Mutating a minibinder against a succinate-CoA ligase alpha subunit

The target was subunit alpha 1 of ADP-forming succinate-CoA ligase from Archaeoglobus fulgidus.

Target sequence: MMDVAILVDENTRVIVQGITGFQGSFQAKRMLDYGTKVVGGVTPGKGGSEVHGIPVYNTVEEAVAETNADTSIIYVPARFATDAIFEAFDAGLRLVVCVTEGIPLYDEMLIHRKLREVKSMLLGPNCPGVISPGRSKVGLLPDRSFTQGNLGVVSRSGTLTYQICENLTKAGIGQSTVVGIGGDPMPGLTFVDVLKMFEEDEETKAVLLVGEIGGTAEEKAAEFIKQMSKPVVAFIAGRTAPPGKRMGHAGAIIEGSTGTAEAKMAALRDAGARVAETLLDVVKEVRRVLE

Starting binder, 91 residues: SYDKNLSDEEIKKLVKEIIASQREQLETGNTGDIELIKELAKKQKELFDIAEDRNDTEIKNFMYDEFEKLYDEFAGKPGFGKWLFIFLKLV

The two are predicted to dock like this:
Amino acid sequence: MMDVAILVDENTRVIVQGITGFQGSFQAKRMLDYGTKVVGGVTPGKGGSEVHGIPVYNTVEEAVAETNADTSIIYVPARFATDAIFEAFDAGLRLVVCVTEGIPLYDEMLIHRKLREVKSMLLGPNCPGVISPGRSKVGLLPDRSFTQGNLGVVSRSGTLTYQICENLTKAGIGQSTVVGIGGDPMPGLTFVDVLKMFEEDEETKAVLLVGEIGGTAEEKAAEFIKQMSKPVVAFIAGRTAPPGKRMGHAGAIIEGSTGTAEAKMAALRDAGARVAETLLDVVKEVRRVLE
Amino acid sequence: SYDKNLSDEEIKKLVKEIIASQREQLETGNTGDIELIKELAKKQKELFDIAEDRNDTEIKNFMYDEFEKLYDEFAGKPGFGKWLFIFLKLV
Repeated sequence: MMDVAILVDENTRVIVQGITGFQGSFQAKRMLDYGTKVVGGVTPGKGGSEVHGIPVYNTVEEAVAETNADTSIIYVPARFATDAIFEAFDAGLRLVVCVTEGIPLYDEMLIHRKLREVKSMLLGPNCPGVISPGRSKVGLLPDRSFTQGNLGVVSRSGTLTYQICENLTKAGIGQSTVVGIGGDPMPGLTFVDVLKMFEEDEETKAVLLVGEIGGTAEEKAAEFIKQMSKPVVAFIAGRTAPPGKRMGHAGAIIEGSTGTAEAKMAALRDAGARVAETLLDVVKEVRRVLE
Repeated sequence: SYDKNLSDEEIKKLVKEIIASQREQLETGNTGDIELIKELAKKQKELFDIAEDRNDTEIKNFMYDEFEKLYDEFAGKPGFGKWLFIFLKLV
């Protein structure tokens, strides 16, 4: 895999952990219909069955041995998700995508420590996944909202990502890869991780960063943006949230004066990013940097 | 909660009712009613689990097909991704 879309492309081989549940099985079908190489599924006790023609295995290790998968997507309930993530790490997968919301913070700390010991990347948890339009989709992002192009997108906002990308697509601005890093306080891949990948990716000419109030992730991203050669447009959701109130996920809580939209926008502007004030302004600012 | 001894025809009726409620929610833009999203998702999951426990491929395929129609109708429309993201987190 050289000089192609980041994270996922047409050669990515995917297994679905939790494939026999309703959401896992439905999304496996959507990915398969999109052209993603969904090569196996994993549900303990269901080995030897199939879902949408996809063979099901009892363990990730067995599935990888039989299918040569390099990527997993996890659709298991929160109470099992930590174990599913560790199982995927232990099997040596390159990319682990975890959609699941509600993983306890303590478990996220354990996962974060484990990430330092493994070569696997974790996208999420509590994320919509990733799509490289025209190549592969590993997640729940609706196909129609995306078309192939030169704009890299990295977002914490699961709900706004496809709305923004729908507007971009209608305006003729296609995407190289769209990455939902999720809204949890301790995500695997961060804005900085993904920005580094976009900076090196030959297909990506500019980056859209979609942030939210809460935490310090966007401020940390701003520090890396200062040294990027590719232009960055940013949008911050949640500008009207009261201090101390949650905005739909745990990572969107404002604590005192830290994590406000204004603080994030100021840091991003100081770093040289163009900060869109409204959703409508996103398309305009992106067009300006792509010319 | 549902009777585990429901017939296939009774399950299909209940699935159609759930899909109709989801459709109405999406058509009217009531995609911020998180409690309704959760309620319908839990009912749908329960019916699917009954079918899975029975190895009832006909009902599982019916549920896939009905939800796929809904998905295809609303994919790309305002509010659908928010609705879908909340729905899928209720695994």

The site centered on a target helix carrying Phe22 and Phe26, followed by the charged Lys29 and Arg30. Around it lay loops bearing Thr20, Lys46, Glu101 and Pro142, and a helix bearing Thr159 and Tyr162. The binder met this surface mainly with its second, third and fourth helices. Every structure and outcome here reflects a computed view of the interface, not a laboratory measurement.

The first round, F67M+V91M, had an unfavorable predicted effect on binding. In the binder's third helix, Met67 still touched target Phe22 and Phe26, though with a flexible chain replacing a ring. At the binder's C-terminus, Val91 had rested against target Gln23, Tyr75, Val76 and Pro77, whereas Met91 reached only Phe22 and Gln23. Either change could have been responsible, and the starting design remained the baseline.

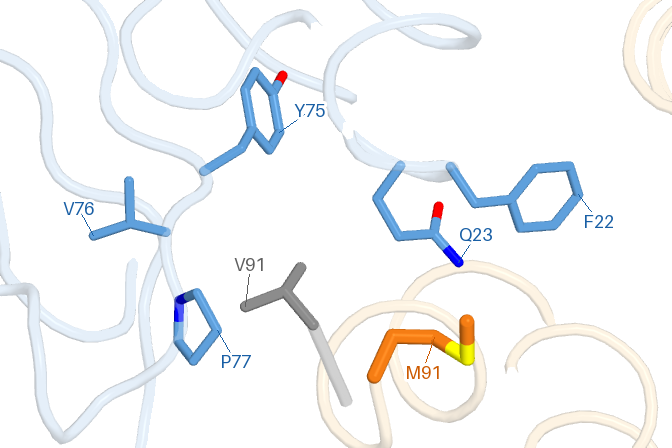
V91M near target Phe22, Gln23, Tyr75, Val76 and Pro77, with the old side chain gray, the new one orange and target residues blue. These views use one predicted model apiece and draw its polar contacts as dashes; some don't hold up in repeat predictions, and the text doesn't count them.

A75I seemed not to matter for modelled binding. Ala75, in a binder loop, had only grazed target Arg144. Ile75 lay against Pro142 and Arg144, and its backbone hydrogen-bonded to the arginine. Binder Val91 also gained Phe22, but Gln44 lost it, and Phe87 and Leu88 lost target Gln23 and Gln27, respectively. Gains and losses may have cancelled, and the mutation was dropped.

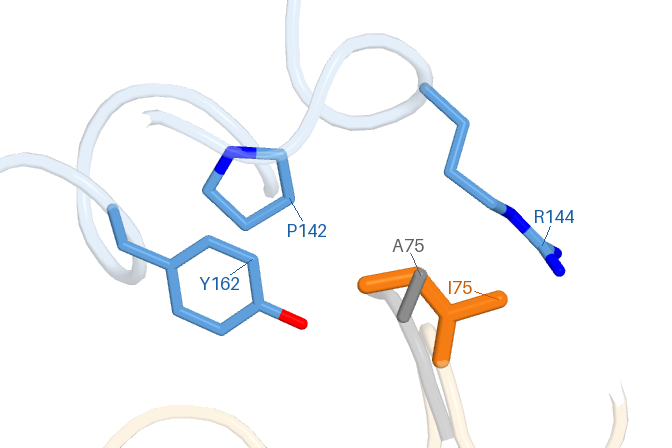
A75I with target Pro142, Arg144 and Tyr162.

Under P78K, predicted binding improved. Pro78, in the same binder loop, had made no consistent contact, and Lys78 merely brushed target Gln163, while binder Phe87 lost Gln23. These contacts did not explain the gain; removing the rigid proline may have let the loop settle differently. P78K entered the baseline.

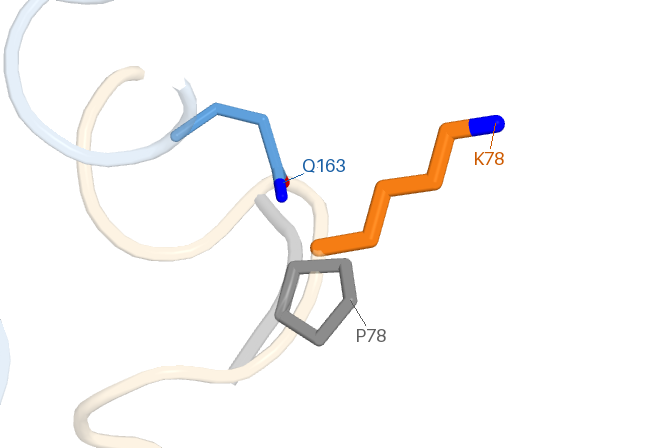
P78K with target Gln163.

The computed effect of F85L was unfavorable. Phe85, in the binder's fourth helix, had covered target Pro128, Gly158 and Thr159. Leu85 kept the glycine and threonine but exchanged Pro128 for Leu140 and Tyr162. The broader ring perhaps suited the way this particular baseline sat, and it was retained.

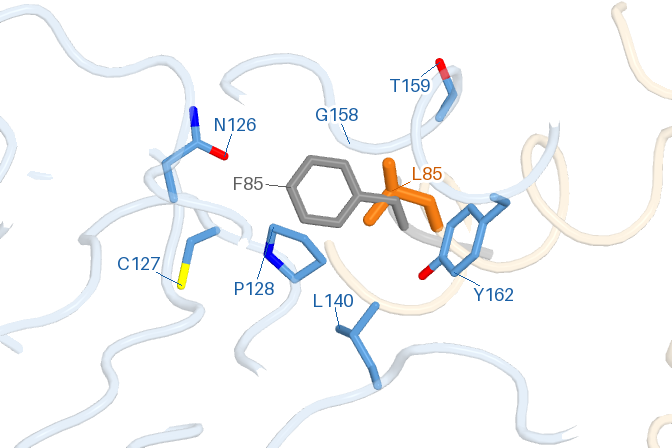
F85L with target Pro128, Leu140, Gly158, Thr159 and Tyr162.

F48Q+F67Y seemed to hurt predicted binding badly. In the binder's second helix, Phe48 had lain over target Gly21 and Phe22, but Gln48 touched only Phe22. Tyr67 lost target Phe26, and binder Tyr71 lost Pro142. Both mutations brought polar groups to a greasy patch, a plausible cause, although their shares could not be separated. Neither was kept.

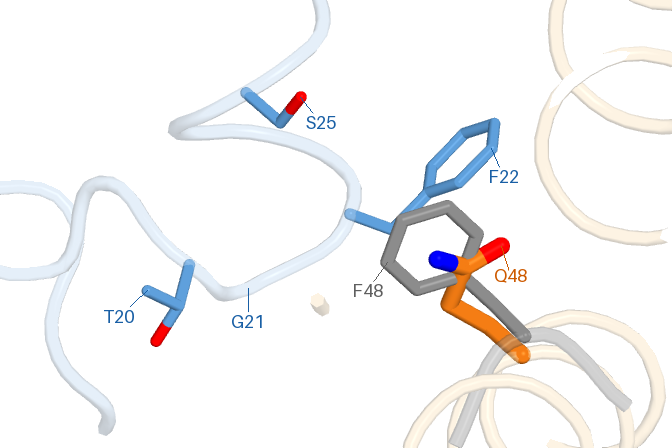
F48Q with target Thr20, Gly21, Phe22 and Ser25.

With F48W+Y64I, modelled binding improved. Trp48 kept target Gly21 and Phe22, added Ser25 and hydrogen-bonded to the Thr20 backbone, as an indole NH can and a phenyl ring cannot. In the binder's third helix, Ile64 gave up the tyrosine's hydrogen bond to Ser25 but still touched Phe22, Ser25 and His52, and added Phe26. Fuller coverage of the aromatic patch was a likely explanation, with neither mutation isolated. Both joined the baseline.

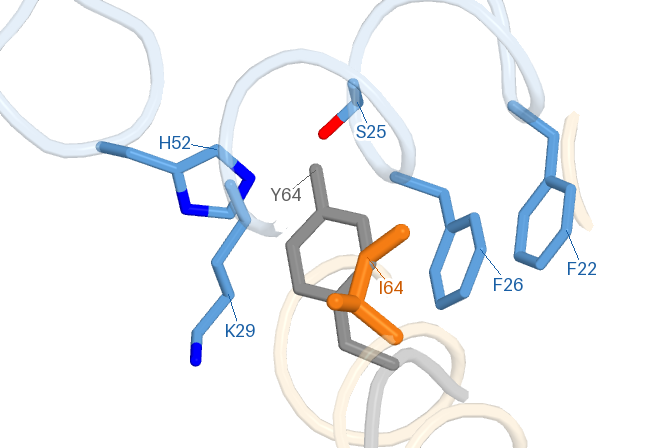
Y64I with target Phe22, Ser25, Phe26 and His52.

F85L was then tried on this new baseline, and its predicted effect was neutral. Binder Phe85 now lay against target Leu140 and Tyr162, while Leu85 touched only Thr159. The ring had already left Pro128, so its value apparently depended on the rest of the design. Phe85 stayed.

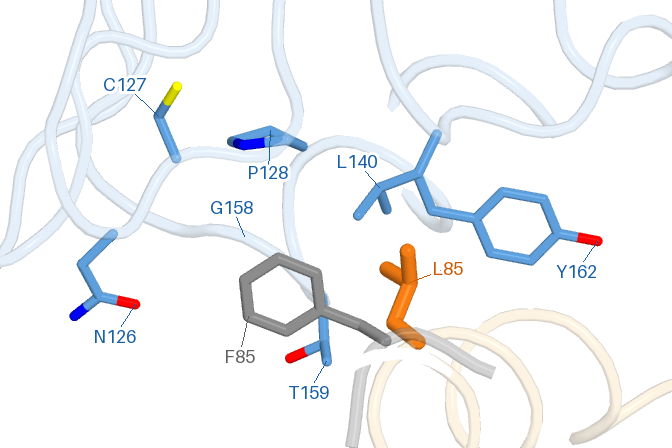
F85L with target Leu140, Thr159 and Tyr162.

I64L+F85D seemed to make little difference to computed binding. Leu64 held target Phe22, Ser25 and Phe26 but not His52. Asp85 gave up Leu140 and Tyr162 and hardly reached Thr159, and binder Tyr71 lost Pro142. Tolerance of a small, charged residue suggested that position 85 contributed little in this baseline, which was left unchanged.

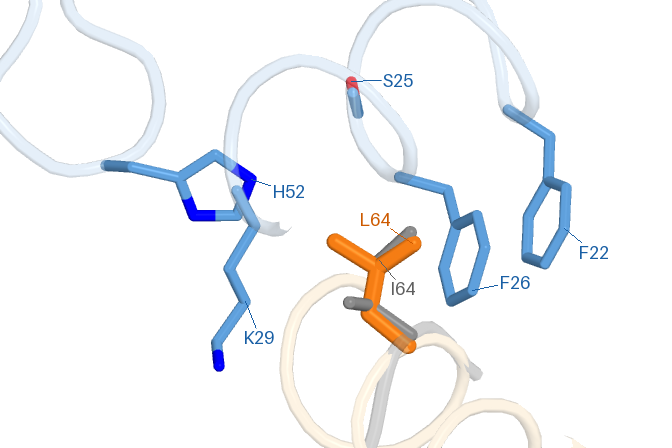
I64L with target Phe22, Ser25, Phe26 and His52.

Predicted binding under F67Y+L84V+V91W was severely impaired. This time Tyr67 touched both target Phe22 and Phe26. Val84, in the binder's fourth helix, lost the leucine's faint contact with Pro142, and Trp91 met Gln23 where the valine had met Phe22. Binder Phe87 and Leu88 gained Phe22 and Leu140, respectively. The contacts hardly accounted for so large a drop, though F67Y had now featured in both severe losses, perhaps because its hydroxyl was awkward to bury. All three were discarded.

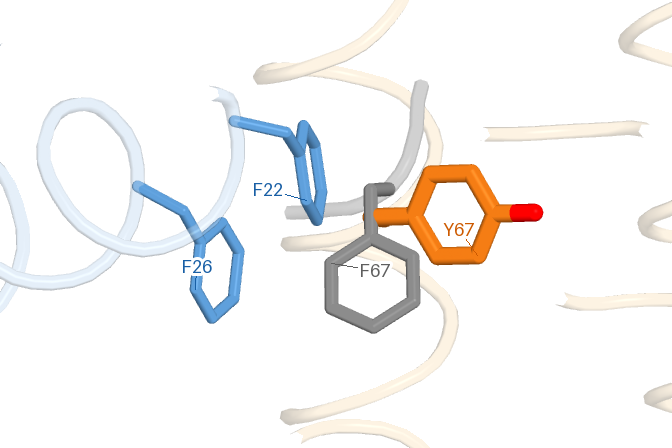
F67Y with target Phe22 and Phe26.

E52H+I64V+K89F had a strongly unfavorable modelled effect. In the binder's second helix, His52 traded the glutamate's salt bridge with target Lys46 for contact with Thr20. The shorter Val64 lost Ser25. In the fourth helix, Phe89 touched Val99, Glu101 and Asn126 but lacked the lysine's hydrogen bond to Asn126, and it put a nonpolar ring beside an acid. Binder Leu88 gained Leu140 and Val91 lost Phe22. Lost polar pairings and thinner packing may both have contributed, and the baseline stood.

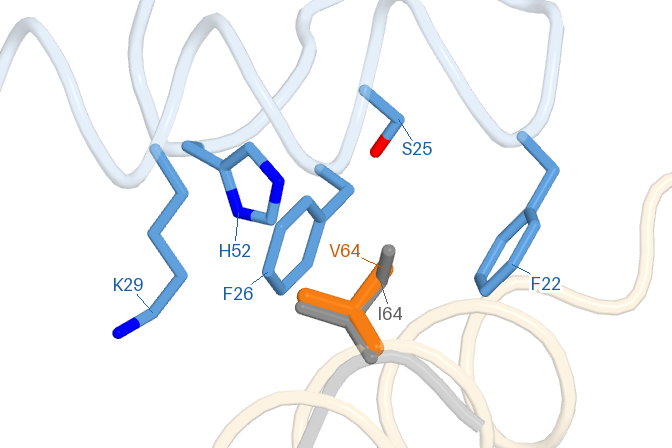
I64V with target Phe22, Ser25, Phe26 and His52.

E68D+Y71P seemed to hurt binding in the prediction. Asp68 kept the salt bridges to target Lys29 and Arg30, touched Phe26 and no longer sat close to the like-charged Asp33. Pro71, however, only skimmed Phe26 and Arg30, which the tyrosine had covered along with Pro142. A new hydrogen bond from the binder's Gly76 backbone to target Glu166 did not compensate. Proline, which can also distort a helix, was the likelier culprit, but it was not tested alone. The pair was dropped.

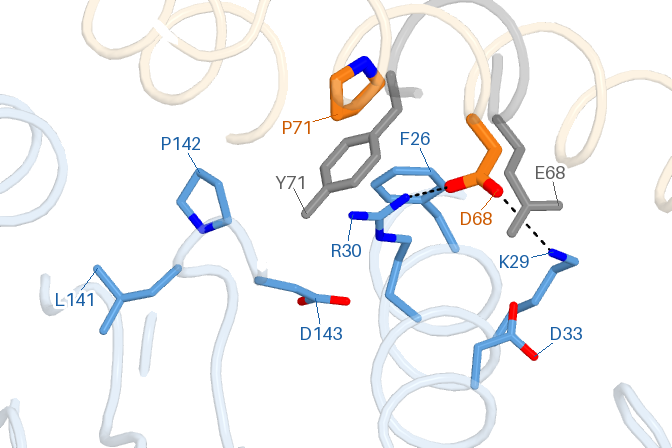
E68D+Y71P with target Phe26, Lys29, Arg30, Asp33 and Pro142.

Under E52Q+I64V+V91F, computed binding was impaired. Gln52 replaced the salt bridge to target Lys46 with hydrogen bonds to Thr20, Val64 lost Ser25 and His52, and Phe91 stayed on Phe22. Elsewhere, binder Tyr71 hydrogen-bonded to target Asp143, and Phe87 gained Phe22 as Gln44 lost it. Valine again appeared too short to fill position 64, although the accompanying mutations left that uncertain. None was carried forward.

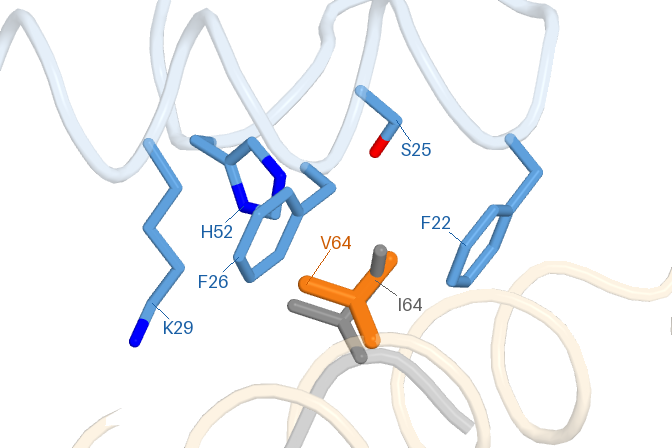
I64V with target Phe22, Ser25, Phe26 and His52.

The predicted effect of E52Y+K77Y was neutral. Tyr52 lay against target Thr20 and Lys46 without a salt bridge, and Tyr77 grazed Tyr162 from a binder loop position that had made no lasting contact. Binder Glu68 gained Phe26, Ala75 gained packing and a backbone hydrogen bond with Arg144, and Val91 lost Phe22. The Lys46 salt bridge thus appeared replaceable, at least in this combination. The baseline was unchanged.

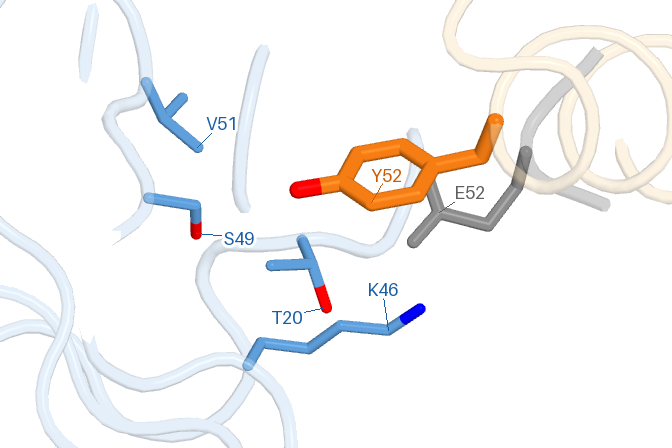
E52Y with target Thr20 and Lys46.

Q44F+A75E+K77D seemed to help modelled binding. In the binder's second helix, Phe44 met target Phe22 as the glutamine had, but with an aromatic ring. Glu75 went well beyond the alanine's light touch, lying against Pro142 and Arg144, forming a salt bridge and a backbone hydrogen bond with Arg144, and hydrogen-bonding to the backbones of Asp143 and Arg144. It did sit near the like charge of Asp143. Asp77, like the lysine before it, made no stable contact. Since Ile75 had made similar packing without benefit, the carboxylate may have mattered, but Phe44 or Asp77 could also have contributed. All three were kept.

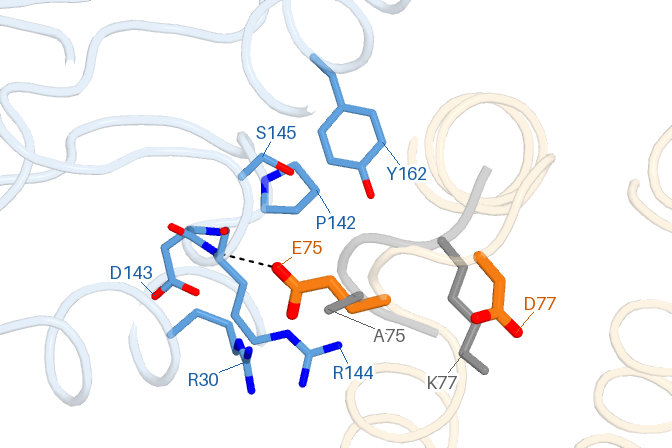
A75E+K77D with target Pro142, Asp143, Arg144 and Tyr162.

That design was the best overall, carrying Q44F+F48W+Y64I+A75E+K77D+P78K. Its predicted binding was far better than that of the start, and its interface was modelled with confidence.

Final binder: SYDKNLSDEEIKKLVKEIIASQREQLETGNTGDIELIKELAKKFKELWDIAEDRNDTEIKNFMIDEFEKLYDEFEGDKGFGKWLFIFLKLV

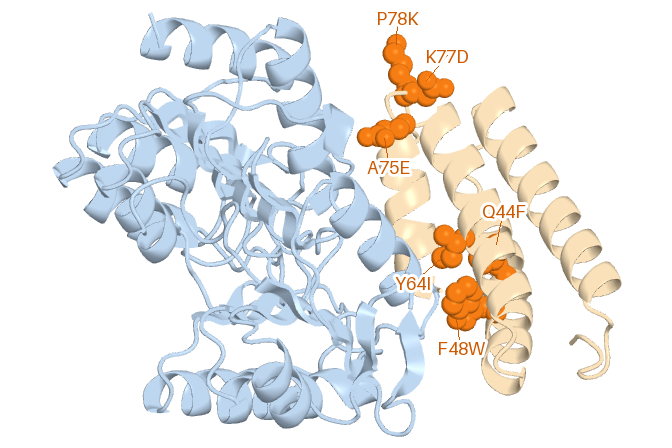
The final complex, with the target pale blue, the binder pale orange and side chains that differ from the start as orange spheres.

Overall, the predictions favored a hydrophobic cover over target Phe22 and Phe26: phenylalanine at binder positions 44 and 67, tryptophan at 48 reaching the Thr20 backbone, isoleucine or perhaps leucine at 64, and tyrosine at 71. Around it they favored complementary charges, with binder Glu68 and Asp72 facing target Lys29 and Arg30, Glu75 facing Arg144, and Lys89 facing Glu101. Binder Glu52 paired with target Lys46 but appeared less essential, and the need for a ring at 85 varied with the baseline. Lysine was preferred over proline at 78, the only gain traced to a single mutation. The predictions argued against tyrosine or methionine at 67, glutamine at 48, valine at 64, proline at 71, phenylalanine at 89 and residues bulkier than valine at 91, though each of these was seen only alongside other mutations.